# Nanobody variants against nitrogen regulatory protein GlnK3

The nanobody covered a largely charged surface of GlnK3, made up of parts of two helices, one rich in acidic residues, and the neighbouring loops. All structures and outcomes were computed rather than measured, with each effect drawn from a comparison of predicted interfaces.

Target sequence: MRRLPTREVVDMKMVVAVIRPEKLECVKKALEERGFVGMTVTEVKGRGEQKGIRLQFRGREVEVDLLQKTKVEVVVSDDAVDEVVEAIVSSARTGKFGDGRIFVIPVEKSVKIRTGDEEV

Starting nanobody: QVQLQESGGGLVQPGGSLRLSCAASGFAFGDYYMYWVRQAPEKGLEWVSTIRYEDNKAYYKDSVKGRFTVSRDNAKNTLYLQMNSLKPEDAAQYYCAAWFQDFDDMIVYRGQGTQVTVSS

Predicted structure:
């Protein structure tokens, strides 16, 4: 059975990377150099395995349990997922606890707002 | 009609060499990043190499660096993969692909592949 290449036979994924904020520029450069210029960036706060920091403020104990992270989202075909993941990992990794995580999420439907075209 | 046709696969002994070719038609080949992906039986698609259209700079999966060389000839609309020092783990169906991705547009083409077999 032979499958001919078509533009319409494309499974898309959203690659969602939660990374250290200071690694954003390295990640952006790594993706752009490989042709992935379409992305969104959101500043987020996340809770992880690290216990919250307990601080004293005016005689009260305050727990700080959310840490600043940056979320980068890139939509690509299945063909490119492995490359995008590798580019993000290599550019964002420090080797220490708190480096973050990547999620790969299937895209059920994609609609271009300007034209109304559906691509999934 | 867009077409990508891979060729040059075959049976080779460990340590041997093969050169894959991909003939492209039906799109502006010189405006696309080109890449090689591969798929071994019962495994997902694995990215192998990317080559930029702007400056022909190339990127490789770590496991093939130093052994594989991607190149392109925009005048002939042809992409190449020179594979040296082949290992059994390199055995797979190899596909060439083209994509363009930014926030507004994503275009992906993939060929039918060529089989590479590495026997001991």

Each variant was made from the best design so far, called the template, and compared with it. Numbering runs sequentially along each chain, not by an antibody scheme. Residues belong to the nanobody unless marked as the target's.

## 1. Leucine in place of Gln101

By the model's reckoning, leucine in place of Gln101 made a far weaker binder than the starting template. This CDR3 glutamine had hydrogen-bonded to the target backbone at Val37, Gly38 and Val75. Leucine's side chain cannot form such bonds, which may explain why the variant had no reliable pose.

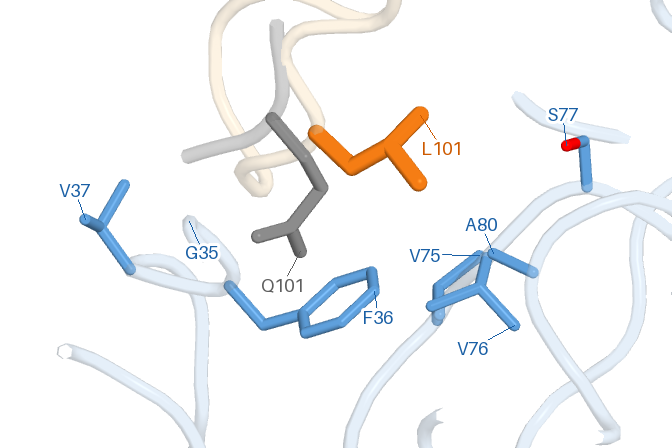
Leucine (orange) in place of Gln101 (gray), with target residues including Phe36, Val37 and Val75 in blue. Here and below, any dashes link polar atoms that lie close in one sampled model; the description keeps to bonds found in a majority of the models.

## 2. Glutamine in place of Tyr59

With glutamine in place of Tyr59, the predicted binding outlook was strongly negative. The CDR2 tyrosine had rested against target Glu33 and Arg34, and the variant could not be placed confidently. Glutamine probably offered those long side chains less surface.

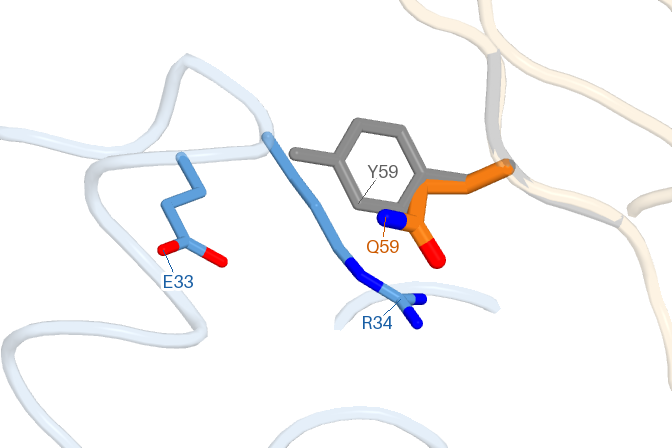
Glutamine in place of Tyr59, overlaid on the earlier pose beside target Glu33 and Arg34.

## 3. Swaps at Tyr59 and Val108

Against the template, arginine in place of Tyr59 with tyrosine in place of Val108 lost heavily on predicted affinity. Val108 in CDR3 had only grazed target Arg7, Val10, Ser77 and Asp79. No dependable pose emerged, and either the added bulk at 108 or the lost ring at 59 could have been responsible.

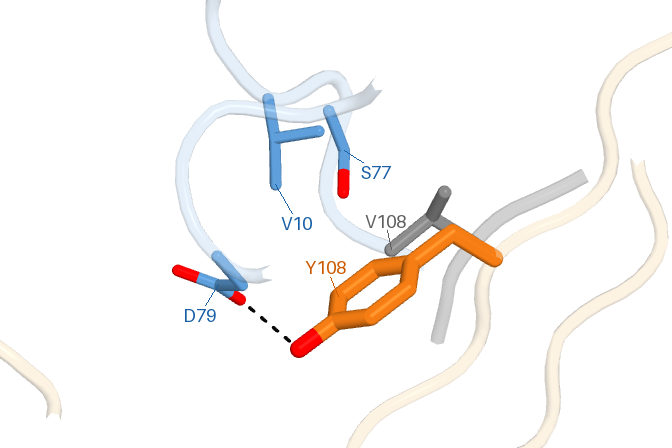
Tyrosine in place of Val108, with target Val10, Ser77 and Asp79.

## 4. Swaps at Tyr59 and Asp105

Phenylalanine in place of both Tyr59 and Asp105 was modelled as a far weaker binder. The swaps removed a hydroxyl near target Glu33 and Arg34, along with CDR3's salt bridge to target Lys112. The pose became uncertain, and the two effects could not be separated.

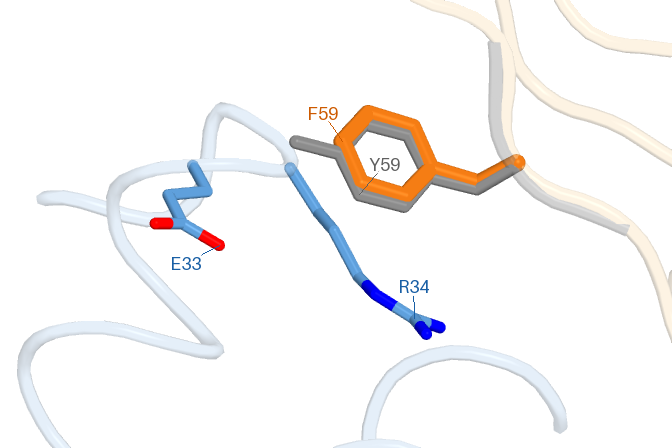
Phenylalanine in place of Tyr59, overlaid on the earlier pose beside target Glu33 and Arg34.

## 5. Leucine in place of Tyr35

For leucine in place of Tyr35, the computed binding outlook was strongly negative. This CDR1 tyrosine had no consistent target contact, so contacts did not explain why the variant lacked a reliable pose.

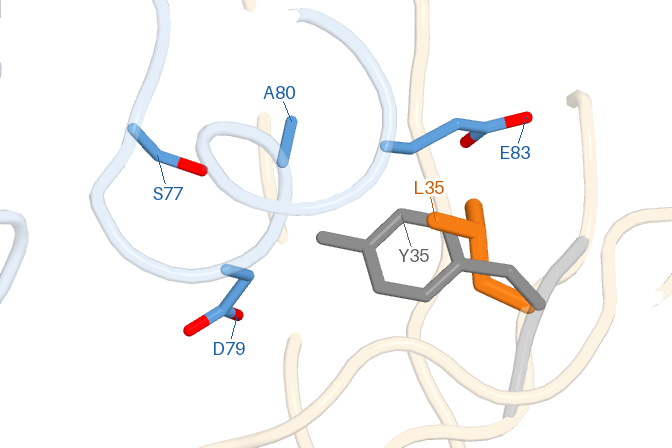
Leucine in place of Tyr35, overlaid on the earlier pose near target Asp79 and Glu83.

## 6. Phenylalanine in place of Tyr33

Phenylalanine in place of Tyr33 beat the template on predicted affinity and was carried forward. The CDR1 ring still lay against target Arg34 and Gly35 and now also met target Glu33. Dropping the hydroxyl may have let it settle more closely against the end of the helix.

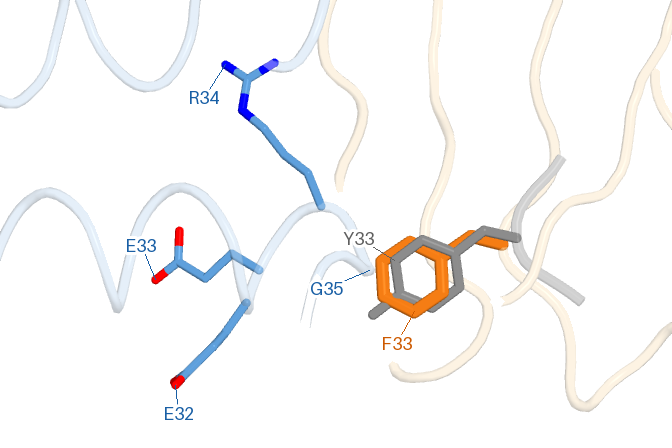
Phenylalanine in place of Tyr33, with target Glu33, Arg34 and Gly35.

## 7. Swaps at Asp102 and Met106

By the model's reckoning, serine in place of Asp102 with glutamate in place of Met106 bound far more weakly. In CDR3, Asp102 had only brushed target Val37 and Gly38, whereas Met106 had nestled against target Met12 and Val76. Charge on that nonpolar patch may have cost the variant its defined pose, though neither swap was tested alone.

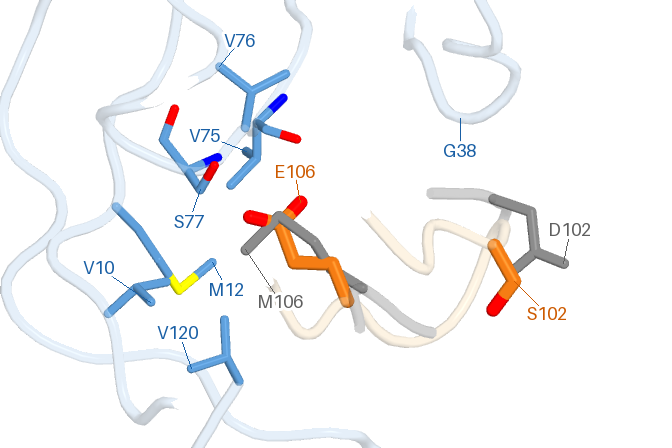
Serine in place of Asp102 and glutamate in place of Met106, overlaid on the earlier pose near target Met12, Gly38 and Val76.

## 8. Arginine in place of Trp99

The predicted binding outlook for arginine in place of Trp99 was positive, and this variant became the template. The CDR3 tryptophan had touched target Phe36, Asp79 and Ala80. Arginine kept the first contact, formed a salt bridge with target Glu83 and hydrogen-bonded to the backbone of target Arg34. A positive charge probably suited the acidic helix better than a large ring.

Elsewhere, Tyr35 traded a hydrogen bond to the backbone of target Arg34 for one to target Asp79, and Gln101 lost its bonds to target Val37.

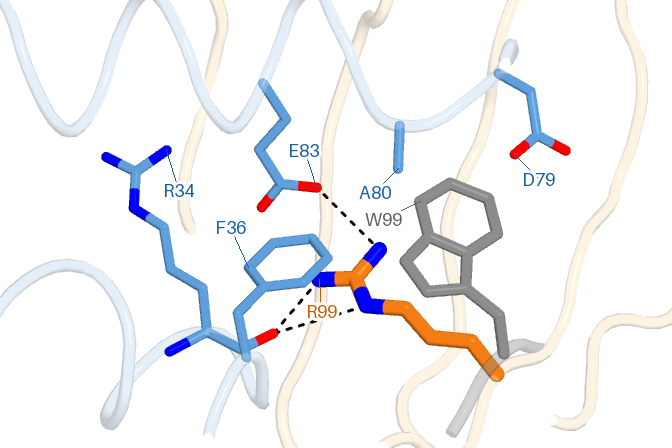
Arginine in place of Trp99, with target Arg34, Phe36 and Glu83.

## 9. Swaps at Arg99 and Gln101

Against the template, serine in place of Arg99 with leucine in place of Gln101 lost heavily on predicted affinity. No trustworthy pose remained. Serine could not replace the salt bridge to target Glu83, nor leucine's side chain the hydrogen bond to the backbone of target Val75, so both may have contributed.

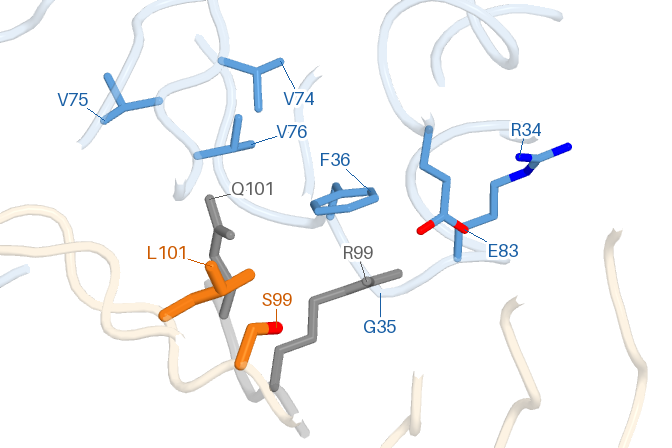
Serine in place of Arg99 and leucine in place of Gln101, overlaid on the earlier pose near target Phe36, Val75 and Glu83.

## 10. Threonine in place of Val108

Threonine in place of Val108 was reckoned by the model a far weaker binder. Valine had leaned on target Ser77, and the variant could not be placed reliably. Threonine is similar in shape, and this single contact did not explain so large a drop.

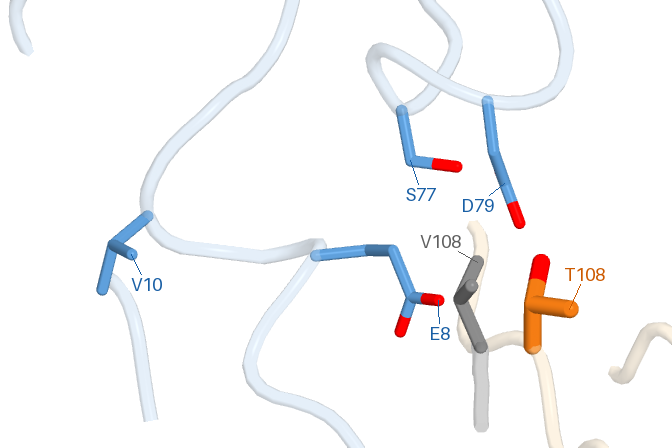
Threonine in place of Val108, with target Val10, Ser77 and Asp79.

## 11. Glutamate in place of Tyr59

With glutamate in place of Tyr59, the expected binding outlook was negative. Glutamate formed a salt bridge with target Arg34 but gave up tyrosine's packing and hydrogen bond with target Glu33. Arg52 also lost its bond to that residue's backbone. These losses apparently outweighed both the bridge and Gln101's regained bonds to the target backbone.

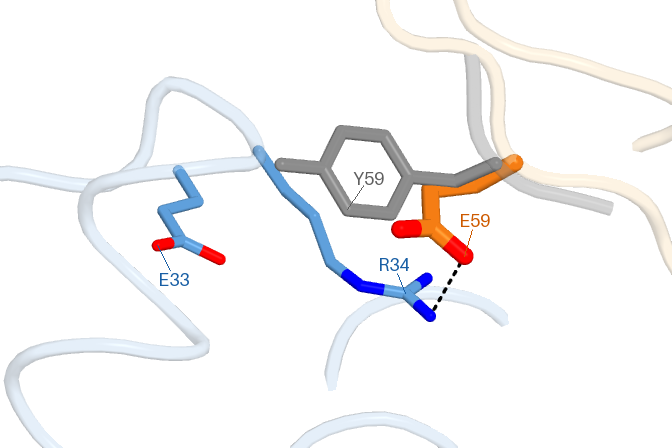
Glutamate in place of Tyr59, with target Glu33 and Arg34.

## 12. Swaps at Met106 and Val108

Leucine in place of Met106 with serine in place of Val108 fell far behind the template on computed affinity. Methionine had lain across target Met12, Val76 and Ser77, the last shared with Val108. The pose became uncertain, perhaps because the shorter side chains covered that patch poorly.

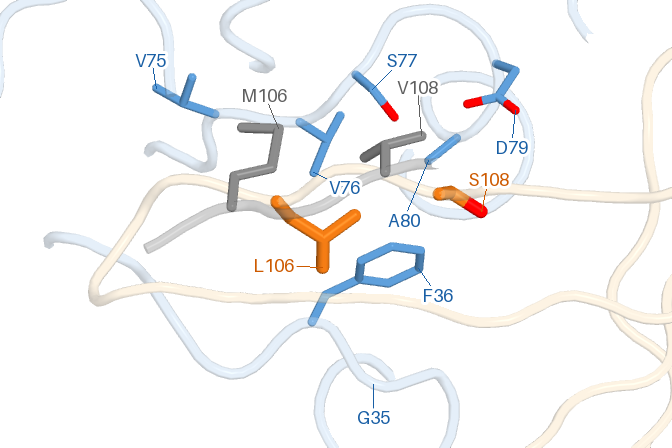
Leucine in place of Met106 and serine in place of Val108, with target Val76, Ser77 and Asp79.

## 13. Glutamate in place of Val108

By the model's reckoning, glutamate in place of Val108 made a far weaker binder. It replaced packing against target Ser77 with a hydrogen bond, but brought a negative charge close to target Asp79, which lost its bond to Tyr35. Repulsion probably added to the cost of removing valine.

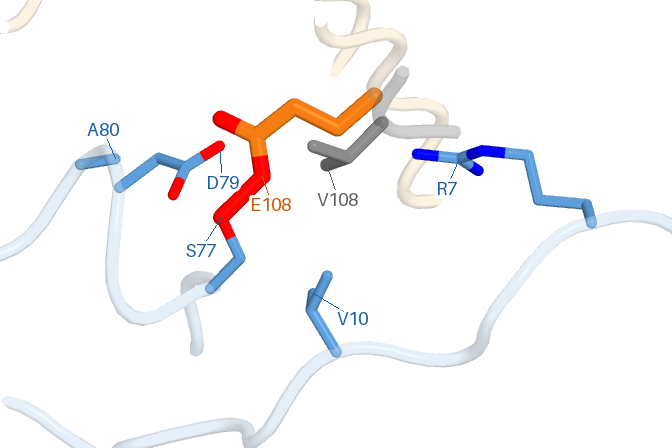
Glutamate in place of Val108, with target Arg7, Ser77 and Asp79.

## 14. Swaps at Tyr53 and Phe100

For proline in place of Tyr53 with lysine in place of Phe100, the predicted binding outlook was positive, and both entered the template. Neither position, in CDR2 and CDR3 respectively, touched the target consistently before or after. Leu45 gained contact with target Asp78, Gln101 exchanged its bond to target Val75 for packing against target Val37, and Met106 left target Met12 and Val76. The benefit was presumably indirect and could not be assigned to either swap.

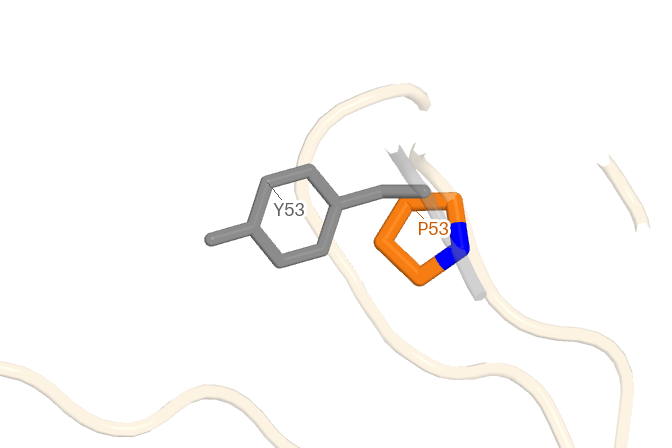
Proline in place of Tyr53, with no target residue near enough to draw.

## 15. Tyrosine in place of Arg99

Against the template, tyrosine in place of Arg99 lost heavily on predicted affinity. The ring met target Gly35 and Phe36 but lacked arginine's links to target Glu83 and Arg34. Framework Arg110 also lost its salt bridges to target Asp78 and Asp79, suggesting a looser hold along the acidic helix.

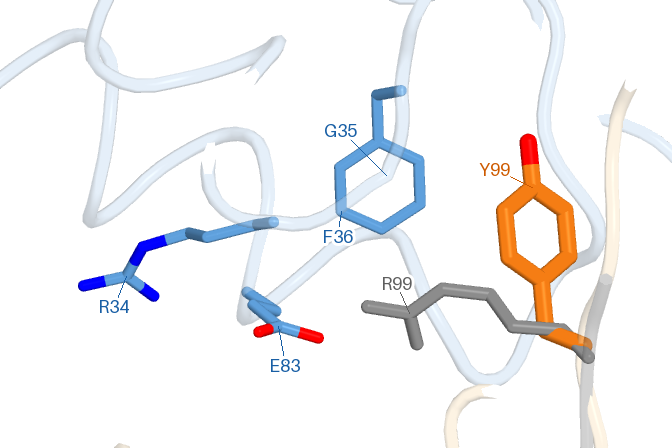
Tyrosine in place of Arg99, with target Gly35, Phe36 and Glu83.

## 16. Swaps at Phe33 and Val108

Tyrosine in place of Phe33 with threonine in place of Val108 was modelled as about as good a binder as the template, which was retained. Tyrosine kept the ring's packing and added hydrogen bonds to the target backbone at Glu33 and Gly35. Threonine rested on target Ser77, which valine only grazed in this template, while Tyr109 lost contact with target Arg7. The contrast with variant 10 suggested that threonine's effect depended on the surrounding sequence.

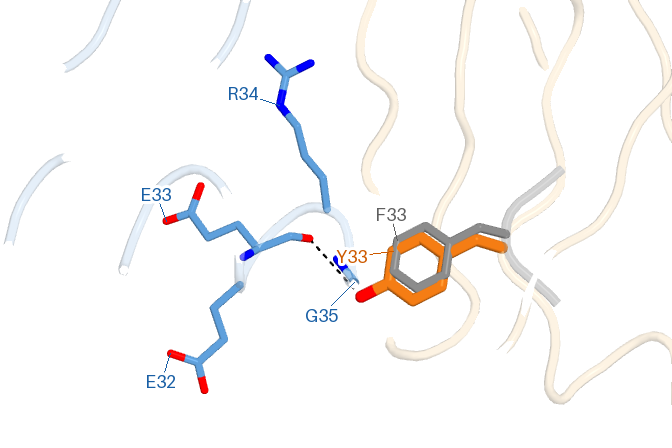
Tyrosine in place of Phe33, with target Glu33, Arg34 and Gly35.

## 17. Lysine in place of Thr50

The computed binding outlook for lysine in place of Thr50 was strongly negative. In CDR2, threonine's hydrogen bond to target Glu83 became a salt bridge, and lysine also reached the backbone of target Arg34. However, Trp47's hydrogen bond shifted from target Glu83 to Glu86, and Lys57 lost its bridge to target Glu33. Lysine may have crowded Arg99, which already used the same two partners.

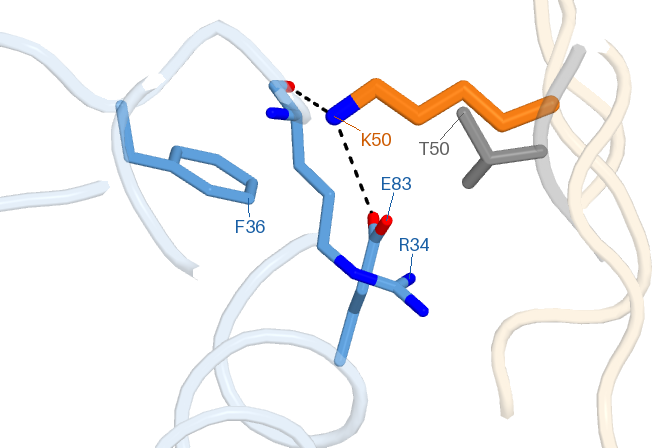
Lysine in place of Thr50, with target Arg34, Phe36 and Glu83.

## 18. Swaps at Asp105 and Tyr109

Tyrosine in place of Asp105 with glutamate in place of Tyr109 lost to the template on predicted affinity. Position 105 shed its like-charge encounter with target Glu119, but its salt bridge to target Lys112 became simple packing. Position 109, also in CDR3, no longer touched target Arg7, and Arg110 lost its bridge to target Asp78. Either swap could have caused the decline.

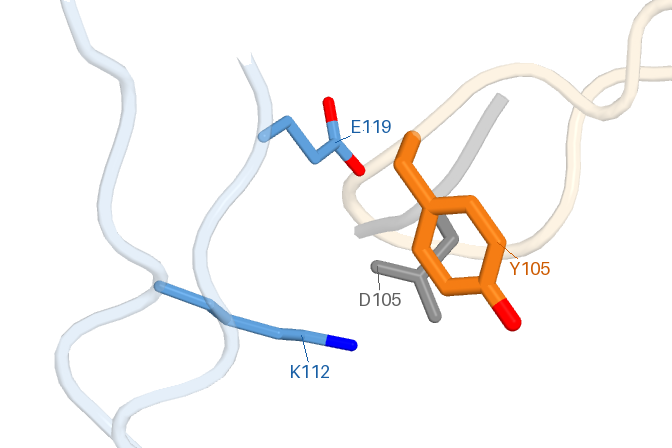
Tyrosine in place of Asp105, with target Lys112 and Glu119.

## 19. Swaps at Arg99 and Asp105

By the model's reckoning, isoleucine in place of Arg99 with lysine in place of Asp105 bound far more weakly, and in a different pose. Isoleucine touched target Gly35 and Phe36 without arginine's polar links. Lysine lay against target Met12 and Val75 and paired with target Glu119 instead of Lys112, which apparently did not compensate.

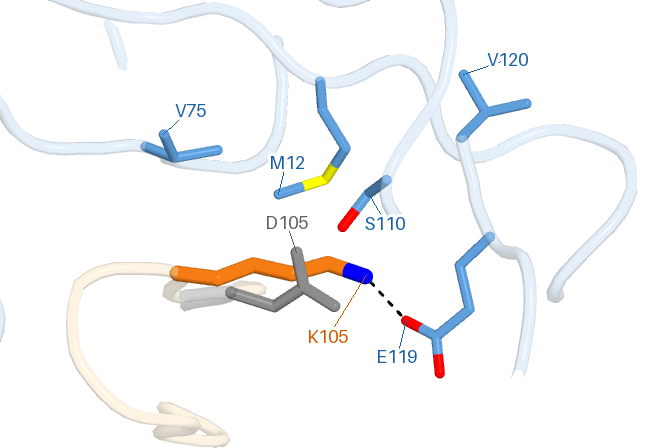
Lysine in place of Asp105, with the old binder overlaid on the new pose near target Met12, Val75 and Glu119.

## The resulting design

Variant 14 was the best overall, carrying phenylalanine in place of Tyr33, proline in place of Tyr53, arginine in place of Trp99 and lysine in place of Phe100. It was predicted to bind far better than the starting nanobody, with moderate confidence in its interface.

Final sequence: QVQLQESGGGLVQPGGSLRLSCAASGFAFGDYFMYWVRQAPEKGLEWVSTIRPEDNKAYYKDSVKGRFTVSRDNAKNTLYLQMNSLKPEDAAQYYCAARKQDFDDMIVYRGQGTQVTVSS

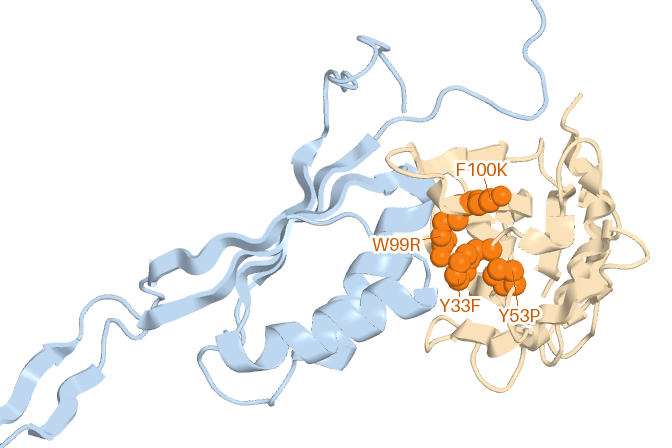
The final complex, with GlnK3 in pale blue, the nanobody in pale orange and the changed side chains as orange spheres.

## What GlnK3 wants from a binder

The predictions favored positive charges and hydrogen-bond donors along the target's acidic helix. Arginine at 99 was the clearest case, reaching target Glu83, Phe36 and the Arg34 backbone at once. Tyr35, Trp47 and the small, polar Thr50 supplied hydrogen bonds, while the untested Lys61 and Arg110 supplied salt bridges.

Against target residues 33 to 35, the predictions favored an aromatic ring at binder position 33 and tyrosine at 59. In CDR3 they favored glutamine at 101 and valine at 108, with threonine tolerated there in one setting. Support for Asp105, Met106 and Tyr109, as for Pro53 and Lys100, came only from paired swaps.

They disfavored uncharged replacements for Arg99, leucine at 35 or 101, an acid at 108 and lysine at 50. A new salt bridge was not enough by itself: those introduced at 50, 59 and 105 all came with contacts lost and weaker predicted binding.